User: The target is a DUF4325 domain-containing protein from Bacteroidota: MSTIIIREIIKGDIAVSTSDGDLIHDLITDYLKKNETVAVDFEGISIMTTAFLNAAIGQLYSNPTYSDDFLNKYLNLKNVAKEDRILFSEVVKRAKEYFRDKDRFEDSTNSIINGD

The starting antibody Fv, numbered sequentially along each chain, is: VH: EVQLLESGGGLVQPGGSLRLSCAASGFTFSSSFMSWVRQAPGKGLEWVSSILNEGLRTYYADSVKGRFTISRDNSKNTLYLQMNSLRAEDTAVYYCARSRIDEDDSNLGIKVWGQGTTVTVSS VL: QAVLTQPASLSASPGASASLTCTLRSGISVGLYNIYWYQQKPGSPPQYLLRYYSDSVKQQGSGVPSRFSGSKDASANAGILLISGLQSEDEADYYCMIFHSGRTVFGGGTKLTVL

In silico complex, binder last:
């Protein structure tokens, strides 16, 4: 299983920017497109924000290409501090709420147009 | 102009409480990592507490954990520090401190400091 | 053992250079951390000087002269603030800072005297 070491990719211990999160996201999707497992290693990250996590991880959960079952099987998160886990829960929750609202809006629009 | 203005300091007896406020202006408060840093008379800088821009994650120095509570109100552009069970060693100038969360630069250097508010804990 | 250790004082002459050290505790490698530097003059709050992670990942504070620079000495496990061309207004207290395990950690500070 290939491992993305965040502190090496962002060249530091502060994971707060969306542009750094997008770098991690792009590396993750390179593996997921090939149906390859990937680990993301949070070792040595001193401060982390929901902005970074949404860009790196949350985007995967709001993307209809990747089901929850697929992400559970192919994506592994390593060395997340216990105190940072609330950030992950919030990011995943927000990403799924966006995905659900987008689908509901599109379904409603399609129903009106098609005469359902 | 970027400004931080602390208030709420004063003289208080040991075991007492104070609430510090920091009014922020000239920047996007809701995208800032905010901290309290104190300095006892003639001593160095001591970090007290920090809070993420959304308030979901707070950080405390061991010396204040359980006694102090950091909070923020993004609608009022204001940072707070509720200080309970005050002790003589809490006597210091308390600085409000701001780090900008930059989309292109993972740098949490404290670039804006307030003038400080003085807390004196004495019988 | 303190997380960051700075010498209490340092003296240097006008026009010379001063090298201020910030040594990390054993078991904490300087190569893995952004090192932040602050200047404080009497009666004033601290001022941000710069951040150094590596030669390719660093930032100078707004309005901070280029004669202030950061580096690291891996063999000494230390961050370095270099001040070249010392001027009398450089006389101040200097603090290093890192983020470590969710905490913001300051060094004890170095008082720089320009004689």
């Amino acid at each position: 299983m290939s491992t993305i070491i965040i502190r090496e990719i962002i060249k530091g211990d502060i994971a707060v920017s969306t542009s750094d999160g997008d770098l991690i996201h792009d590396l993750i999707t390179d593996y997921l497109k090939k149906n390859e497992t990937v680990a993301v290693d949070f070792e040595g990250i001193s401060i982390m924000t929901t902005a970074f996590l949404n860009a790196a991880i949350g985007q995967l959960y709001s993307n209809p290409t990747y089901s929850d079952d697929f992400l559970n099987k192919y994506l592994n998160l390593k060395n997340v501090a216990k105190e940072d886990r609330i950030l992950f829960s919030e990011v995943v929750k927000r990403a799924k709420e966006y995905f659900r609202d987008k689908d509901r809006f599109e379904d409603s629009t399609n129903s009106i147009i098609n005469g359902d | 102009e970027v400004q931080l203005l602390e208030s709420g300091g004063g003289l208080v007896q040991p075991g007492g409480s104070l609430r510090l406020s920091c009014a922020a202006s000239g920047f996007t408060f809701s995208s800032s990592f905010m901290s309290w840093v104190r300095q006892a008379p003639g001593k160095g800088l001591e970090w007290v507490s920090s809070i993420l821009n959304e308030g979901l994650r707070t950080y405390y120095a061991d010396s204040v954990k359980g006694r102090f509570t950091i909070s923020r109100d993004n609608s009022k552009n204001t940072l707070y520090l509720q200080m309970n069970s005050l002790r003589a060693e809490d006597t210091a100038v308390y600085y409000c401190a701001r780090s900008r969360i930059d989309e292109d630069d993972s740098n949490l250097g404290i670039k804006v400091w307030g003038q400080g508010t003085t807390v004196t804990v004495s019988s | 053992q303190a997380v960051l250790t700075q010498p209490a004082s340092l003296s240097a002459s006008p026009g010379a250079s001063a090298s201020l050290t910030c040594t990390l505790r054993s078991g904490i490698s300087v190569g893995l951390y952004n090192i932040y530097w602050y200047q404080q003059k009497p009666g004033s709050p601290p001022q941000y000087l710069l951040r150094y992670y590596s030669d390719s990942v660093k930032q100078q504070g707004s309005g901070v002269p280029s004669r202030f620079s950061g580096s690291k000495d891996a063999s000494a496990n230390a961050g370095i603030l270099l001040i070249s061309g010392l001027q009398s207004e450089d006389e101040a207290d200097y603090y290093c800072m890192i983020f470590h395990s969710g905490r913001t950690v300051f060094g004890g500070g170095t008082k720089l005297t320009v004689l």

Expert: Every structure and outcome discussed here comes from computed predictions of the interface, not from measurements.

User: The first step changes E to D at heavy position 54 and V to L at light position 57. What happens?

Expert: The pair is strongly disfavored by the calculation. In the parent sequence, heavy E54 in CDR-H2 hydrogen-bonds to target T50 and forms a salt bridge with target R94, while light V57 in CDR-L2 grazes target K11. The variant cannot be placed reliably on the target, so neither change can be singled out. Both are dropped.

User: What about R to H at heavy position 57?

Expert: It scores below the parent sequence, so R57 stays. This CDR-H2 arginine hydrogen-bonds to the backbone of target E83 and pairs with the charge of target D84. Histidine, shorter and mostly neutral, rests against target L87 instead, and heavy E54 loses its bond to target T50. The acidic patch seems to call for a long, positive side chain.

User: And F to Y at light position 99?

Expert: This is predicted to be advantageous, and Y99 enters the parent sequence. Either residue at this CDR-L3 position lies against target I14 and I47 and bonds through its backbone to target S46. The added hydroxyl has no evident partner, so the contacts leave the gain unexplained.

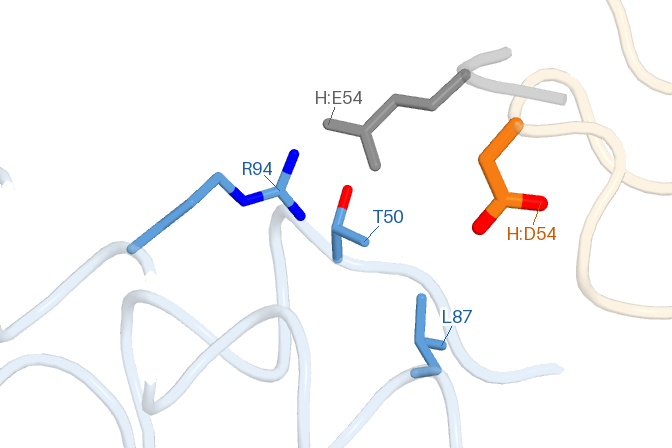
E to D at heavy position 54 is shown near target T50, L87 and R94, with the old side chain gray, the new one orange and target residues blue. The close-ups each come from a single predicted structure, whose polar contacts are dashed; only those that persist from model to model count as bonds in the text.



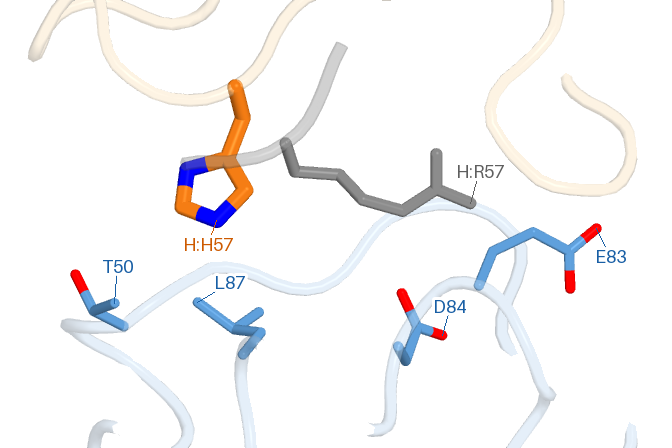
R to H at heavy position 57 is shown with target T50, E83, D84 and L87.



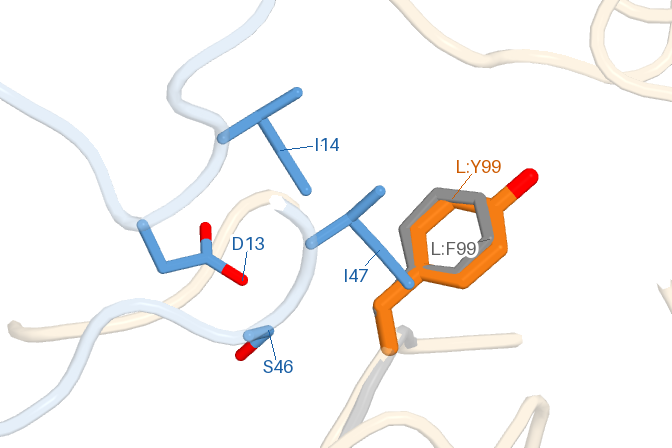
F to Y at light position 99 is shown with target D13, I14, S46 and I47.

User: How does L to H at heavy position 56 fare?

Expert: It is predicted to be very damaging and is discarded. In CDR-H2, L56 sits against target L87 and E90. With histidine, no dependable model of the complex emerges. A polar ring may fit poorly where leucine covers a partly nonpolar surface, but no new contacts are available to confirm that.

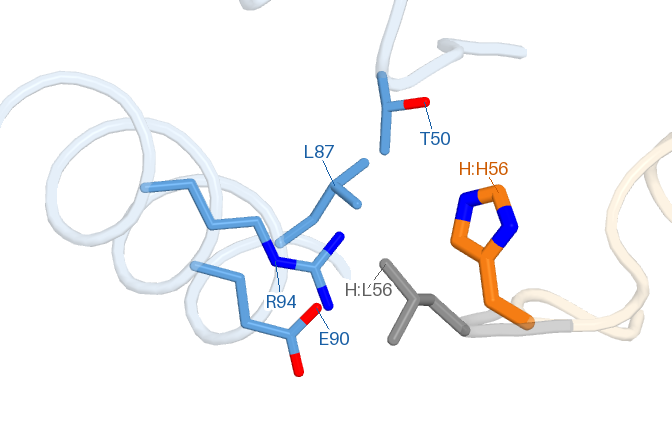
L to H at heavy position 56 appears beside target T50, L87, E90 and R94.

User: What does Y to E at light position 53 do?

Expert: The variant is less likely to bind, by the model, so Y53 remains. Its ring in CDR-L2 covers target K11 and G12, whereas glutamate only brushes K11. Heavy S106 also loses a hydrogen bond to target D20. An opposite charge near the lysine apparently cannot replace the broad aromatic surface.

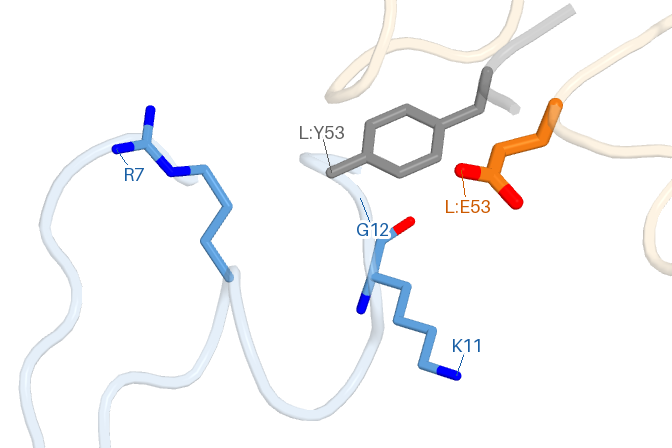
Y to E at light position 53 is drawn with target R7, K11 and G12.

User: The next step combines R to I at heavy position 57 with L to I at heavy position 108. How does it compare?

Expert: It is disfavored, and neither change is kept. Like histidine, I57 trades the bonds to target E83 and D84 for contact with target L87. In CDR-H3, I108 retains target I14 and I47 and adds V16. Meanwhile heavy L52, E54 and Y59 lose interactions with target T50's neighborhood, at T49, T50 and I47 respectively. Losing arginine is a plausible cause, given the histidine result, but the effects are not separated.

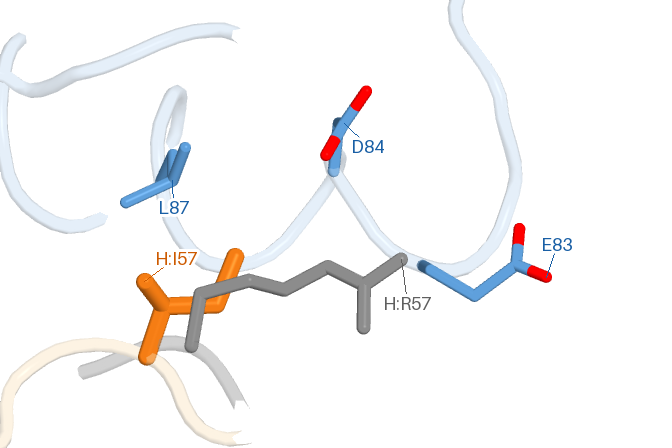
R to I at heavy position 57 is shown with target E83, D84 and L87.

User: What about Y to K at light position 33?

Expert: The calculation favors it, and K33 is carried forward. Tyrosine at this CDR-L1 position only skims target D13 and S46. Lysine makes a salt bridge with the former and a hydrogen bond with the latter, suggesting that a flexible, positive side chain suits this polar spot.

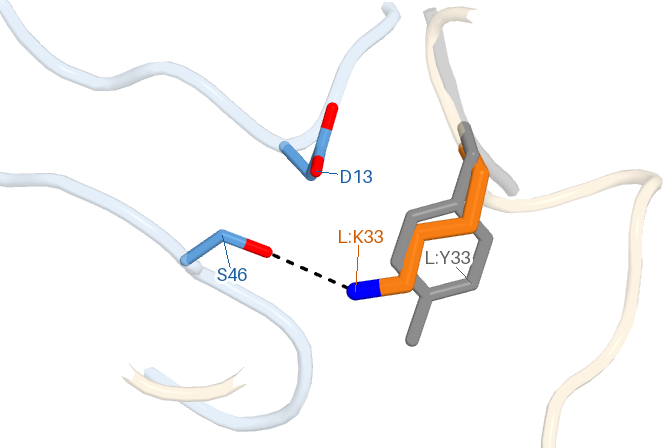
Y to K at light position 33 appears beside target D13 and S46.

User: And E to D at heavy position 54, by itself?

Expert: It is predicted to be tolerated, with no clear gain, so E54 stays. The shorter aspartate keeps the hydrogen bond to target T50 but gives up the salt bridge with target R94. This casts suspicion on light L57, or the combination, in the first step, although the parent sequence now differs.

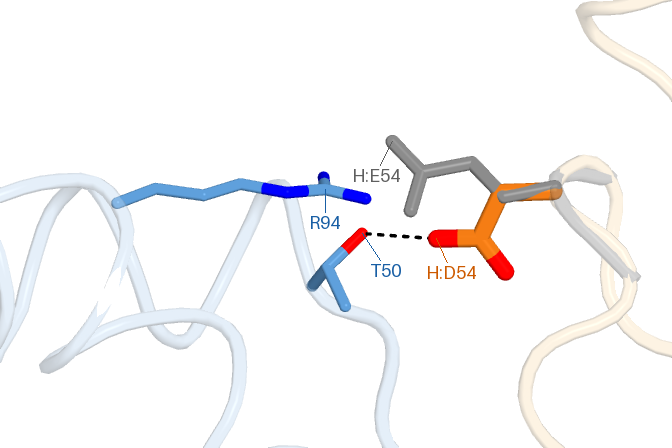
E to D at heavy position 54 is drawn with target T50 and R94.

User: How about E to Q at heavy position 54?

Expert: That scores below the parent sequence and is set aside. Glutamine also keeps the bond to target T50 and loses the bridge to target R94, so these contacts do not distinguish it from aspartate. Perhaps a negative charge near R94 helps even without a direct pairing.

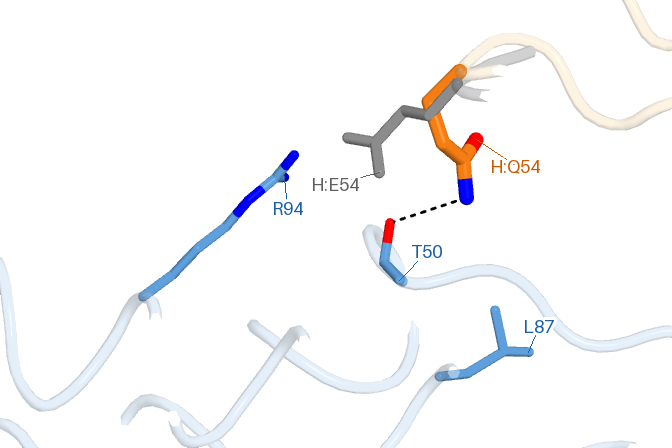
E to Q at heavy position 54 is shown with target T50, L87 and R94.

User: What follows from N to D at light position 34 with G to A at light position 102?

Expert: Together they are predicted to be harmful, and both are dropped. N34 in CDR-L1 hydrogen-bonds to target D13 through backbone and side chain, while D34 merely grazes target I14. G102 in CDR-L3 bonds backbone to backbone with target S46, which A102 hardly reaches. Light K33 and Y99 lose their bonds to S46 too, and new contacts elsewhere, including a bond from light Y53 to target K11, do not compensate. Repulsion between aspartates or crowding by the added methyl could be responsible.

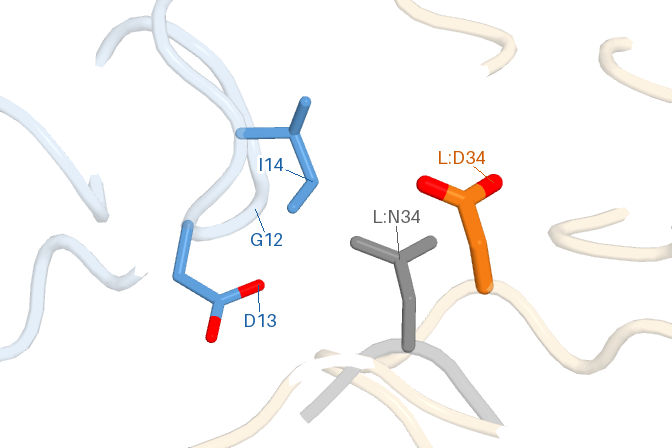
N to D at light position 34 appears beside target G12, D13 and I14.

User: And Y to F at light position 36?

Expert: The calculation disfavors it, so Y36 is retained. Phenylalanine at this CDR-L1 position makes fuller contact with target I14, but heavy E54 loses its bond to target T50, and heavy E103 its bonds to the backbone of target T18 and S19. Removing the hydroxyl may shift how the whole antibody sits.

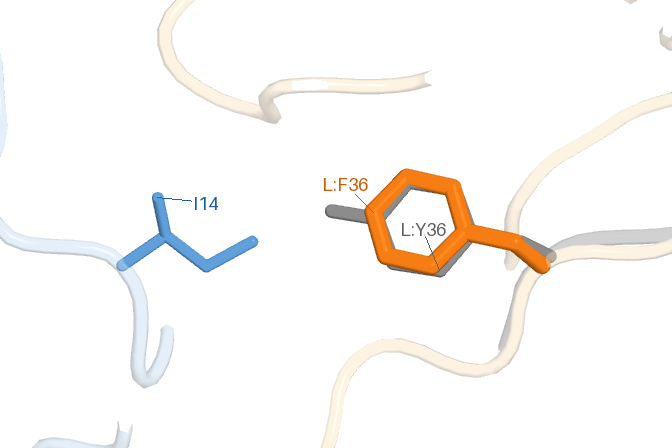
Y to F at light position 36 is drawn with target I14.

User: What about E to P at heavy position 103 with S to N at light position 101?

Expert: The pair scores above the parent sequence, and both changes are adopted. In CDR-H3, proline loses glutamate's packing against target T18 but preserves the backbone bonds to target T18 and S19. Nearby, heavy I101 gains contact with target V16, and heavy S106 gains bonds to the backbone of target V16 and S17. Light position 101, in CDR-L3, only brushes target S46 either way. Proline may steady a useful loop shape, though neither change is tested alone.

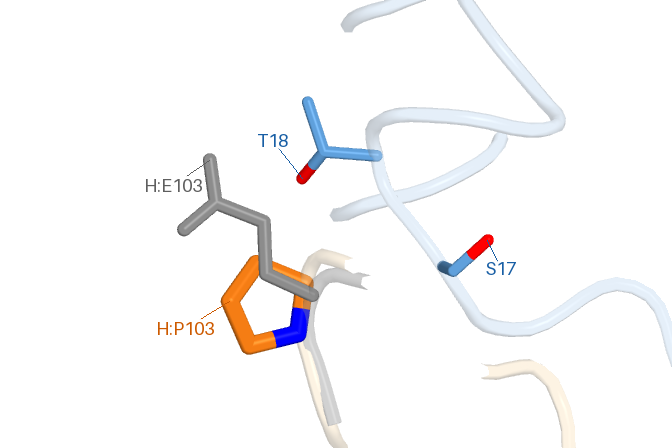
E to P at heavy position 103 is shown with target S17 and T18.

User: What does Y to F at light position 99 do now?

Expert: The reversal is predicted to be harmless but no improvement, so Y99 stays. Contacts with target I14, I47 and S46 persist, although heavy S106 no longer packs against I14. Tyrosine's earlier advantage may depend on the surrounding sequence.

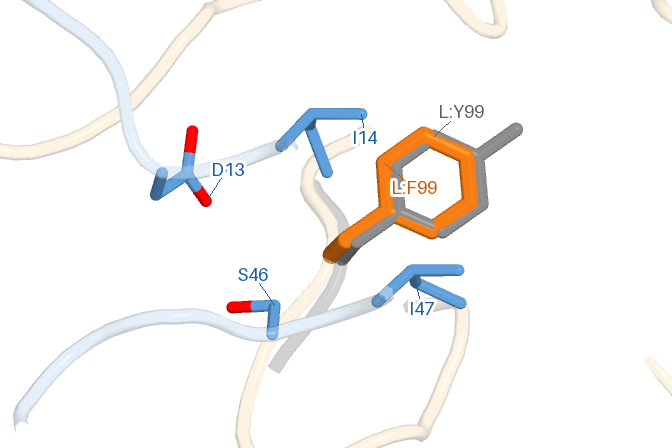
Y to F at light position 99 appears beside target D13, I14, S46 and I47.

User: And L to H at light position 32?

Expert: It scores about level with the parent sequence and is not adopted. Leucine in CDR-L1 lightly touches target R7 and D13, while histidine lies against R7 and hydrogen-bonds to it. However, heavy I101 and S106 lose their recently gained contacts with target V16 and S17, possibly offsetting the new bond.

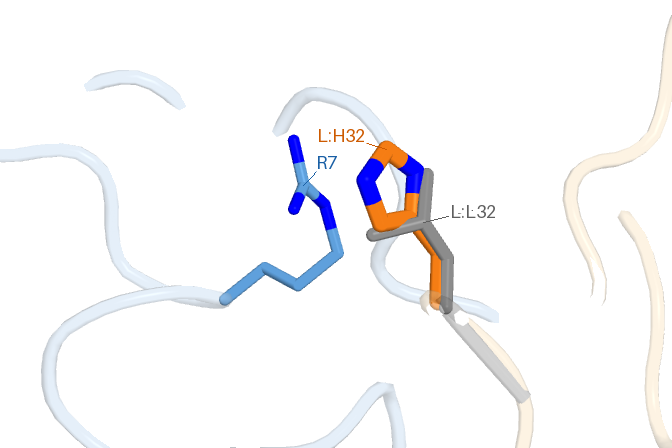
L to H at light position 32 is drawn with target R7.

User: Which design comes out best, and what does this target want from a binder?

Expert: The best design carries heavy P103 with light K33, Y99 and N101, and is far more likely to bind than the start, by the model: VH: EVQLLESGGGLVQPGGSLRLSCAASGFTFSSSFMSWVRQAPGKGLEWVSSILNEGLRTYYADSVKGRFTISRDNSKNTLYLQMNSLRAEDTAVYYCARSRIDPDDSNLGIKVWGQGTTVTVSS VL: QAVLTQPASLSASPGASASLTCTLRSGISVGLKNIYWYQQKPGSPPQYLLRYYSDSVKQQGSGVPSRFSGSKDASANAGILLISGLQSEDEADYYCMIYHNGRTVFGGGTKLTVL

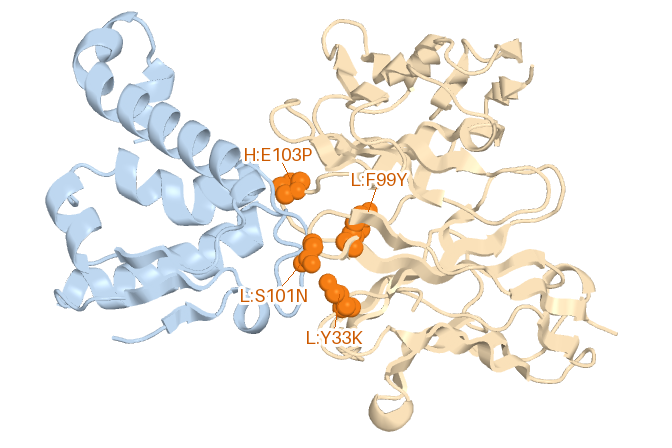
The final complex shows the target in pale blue and the binder in pale orange, with side chains that differ from the start as orange spheres.

Its interface is confidently predicted. The predictions favor nonpolar and aromatic cover over the target loop residues I14, V16 and I47, supplied by heavy F33, Y59, I101 and L108 and by Y or F at light position 99. Around this patch, they favor lysine at light position 33 for target D13 and S46, and a ring at light position 53 over target K11 and G12. Hydrogen bonds from heavy P103 and S106 hold the target stretch from I14 to D20, while light N34 and G102 engage target D13 and S46.

Against the target's helices, the preferred heavy residues are an acid at position 54, leucine at 56 and arginine at 57. The predictions argue against neutralizing that acid, putting histidine at 56, or trading that arginine for a shorter, uncharged residue. In the light chain, they discourage glutamate at 53, removing the hydroxyl of Y36, and combining D34 with A102. A new local contact appears worthwhile mainly when the hydrogen bonds elsewhere survive.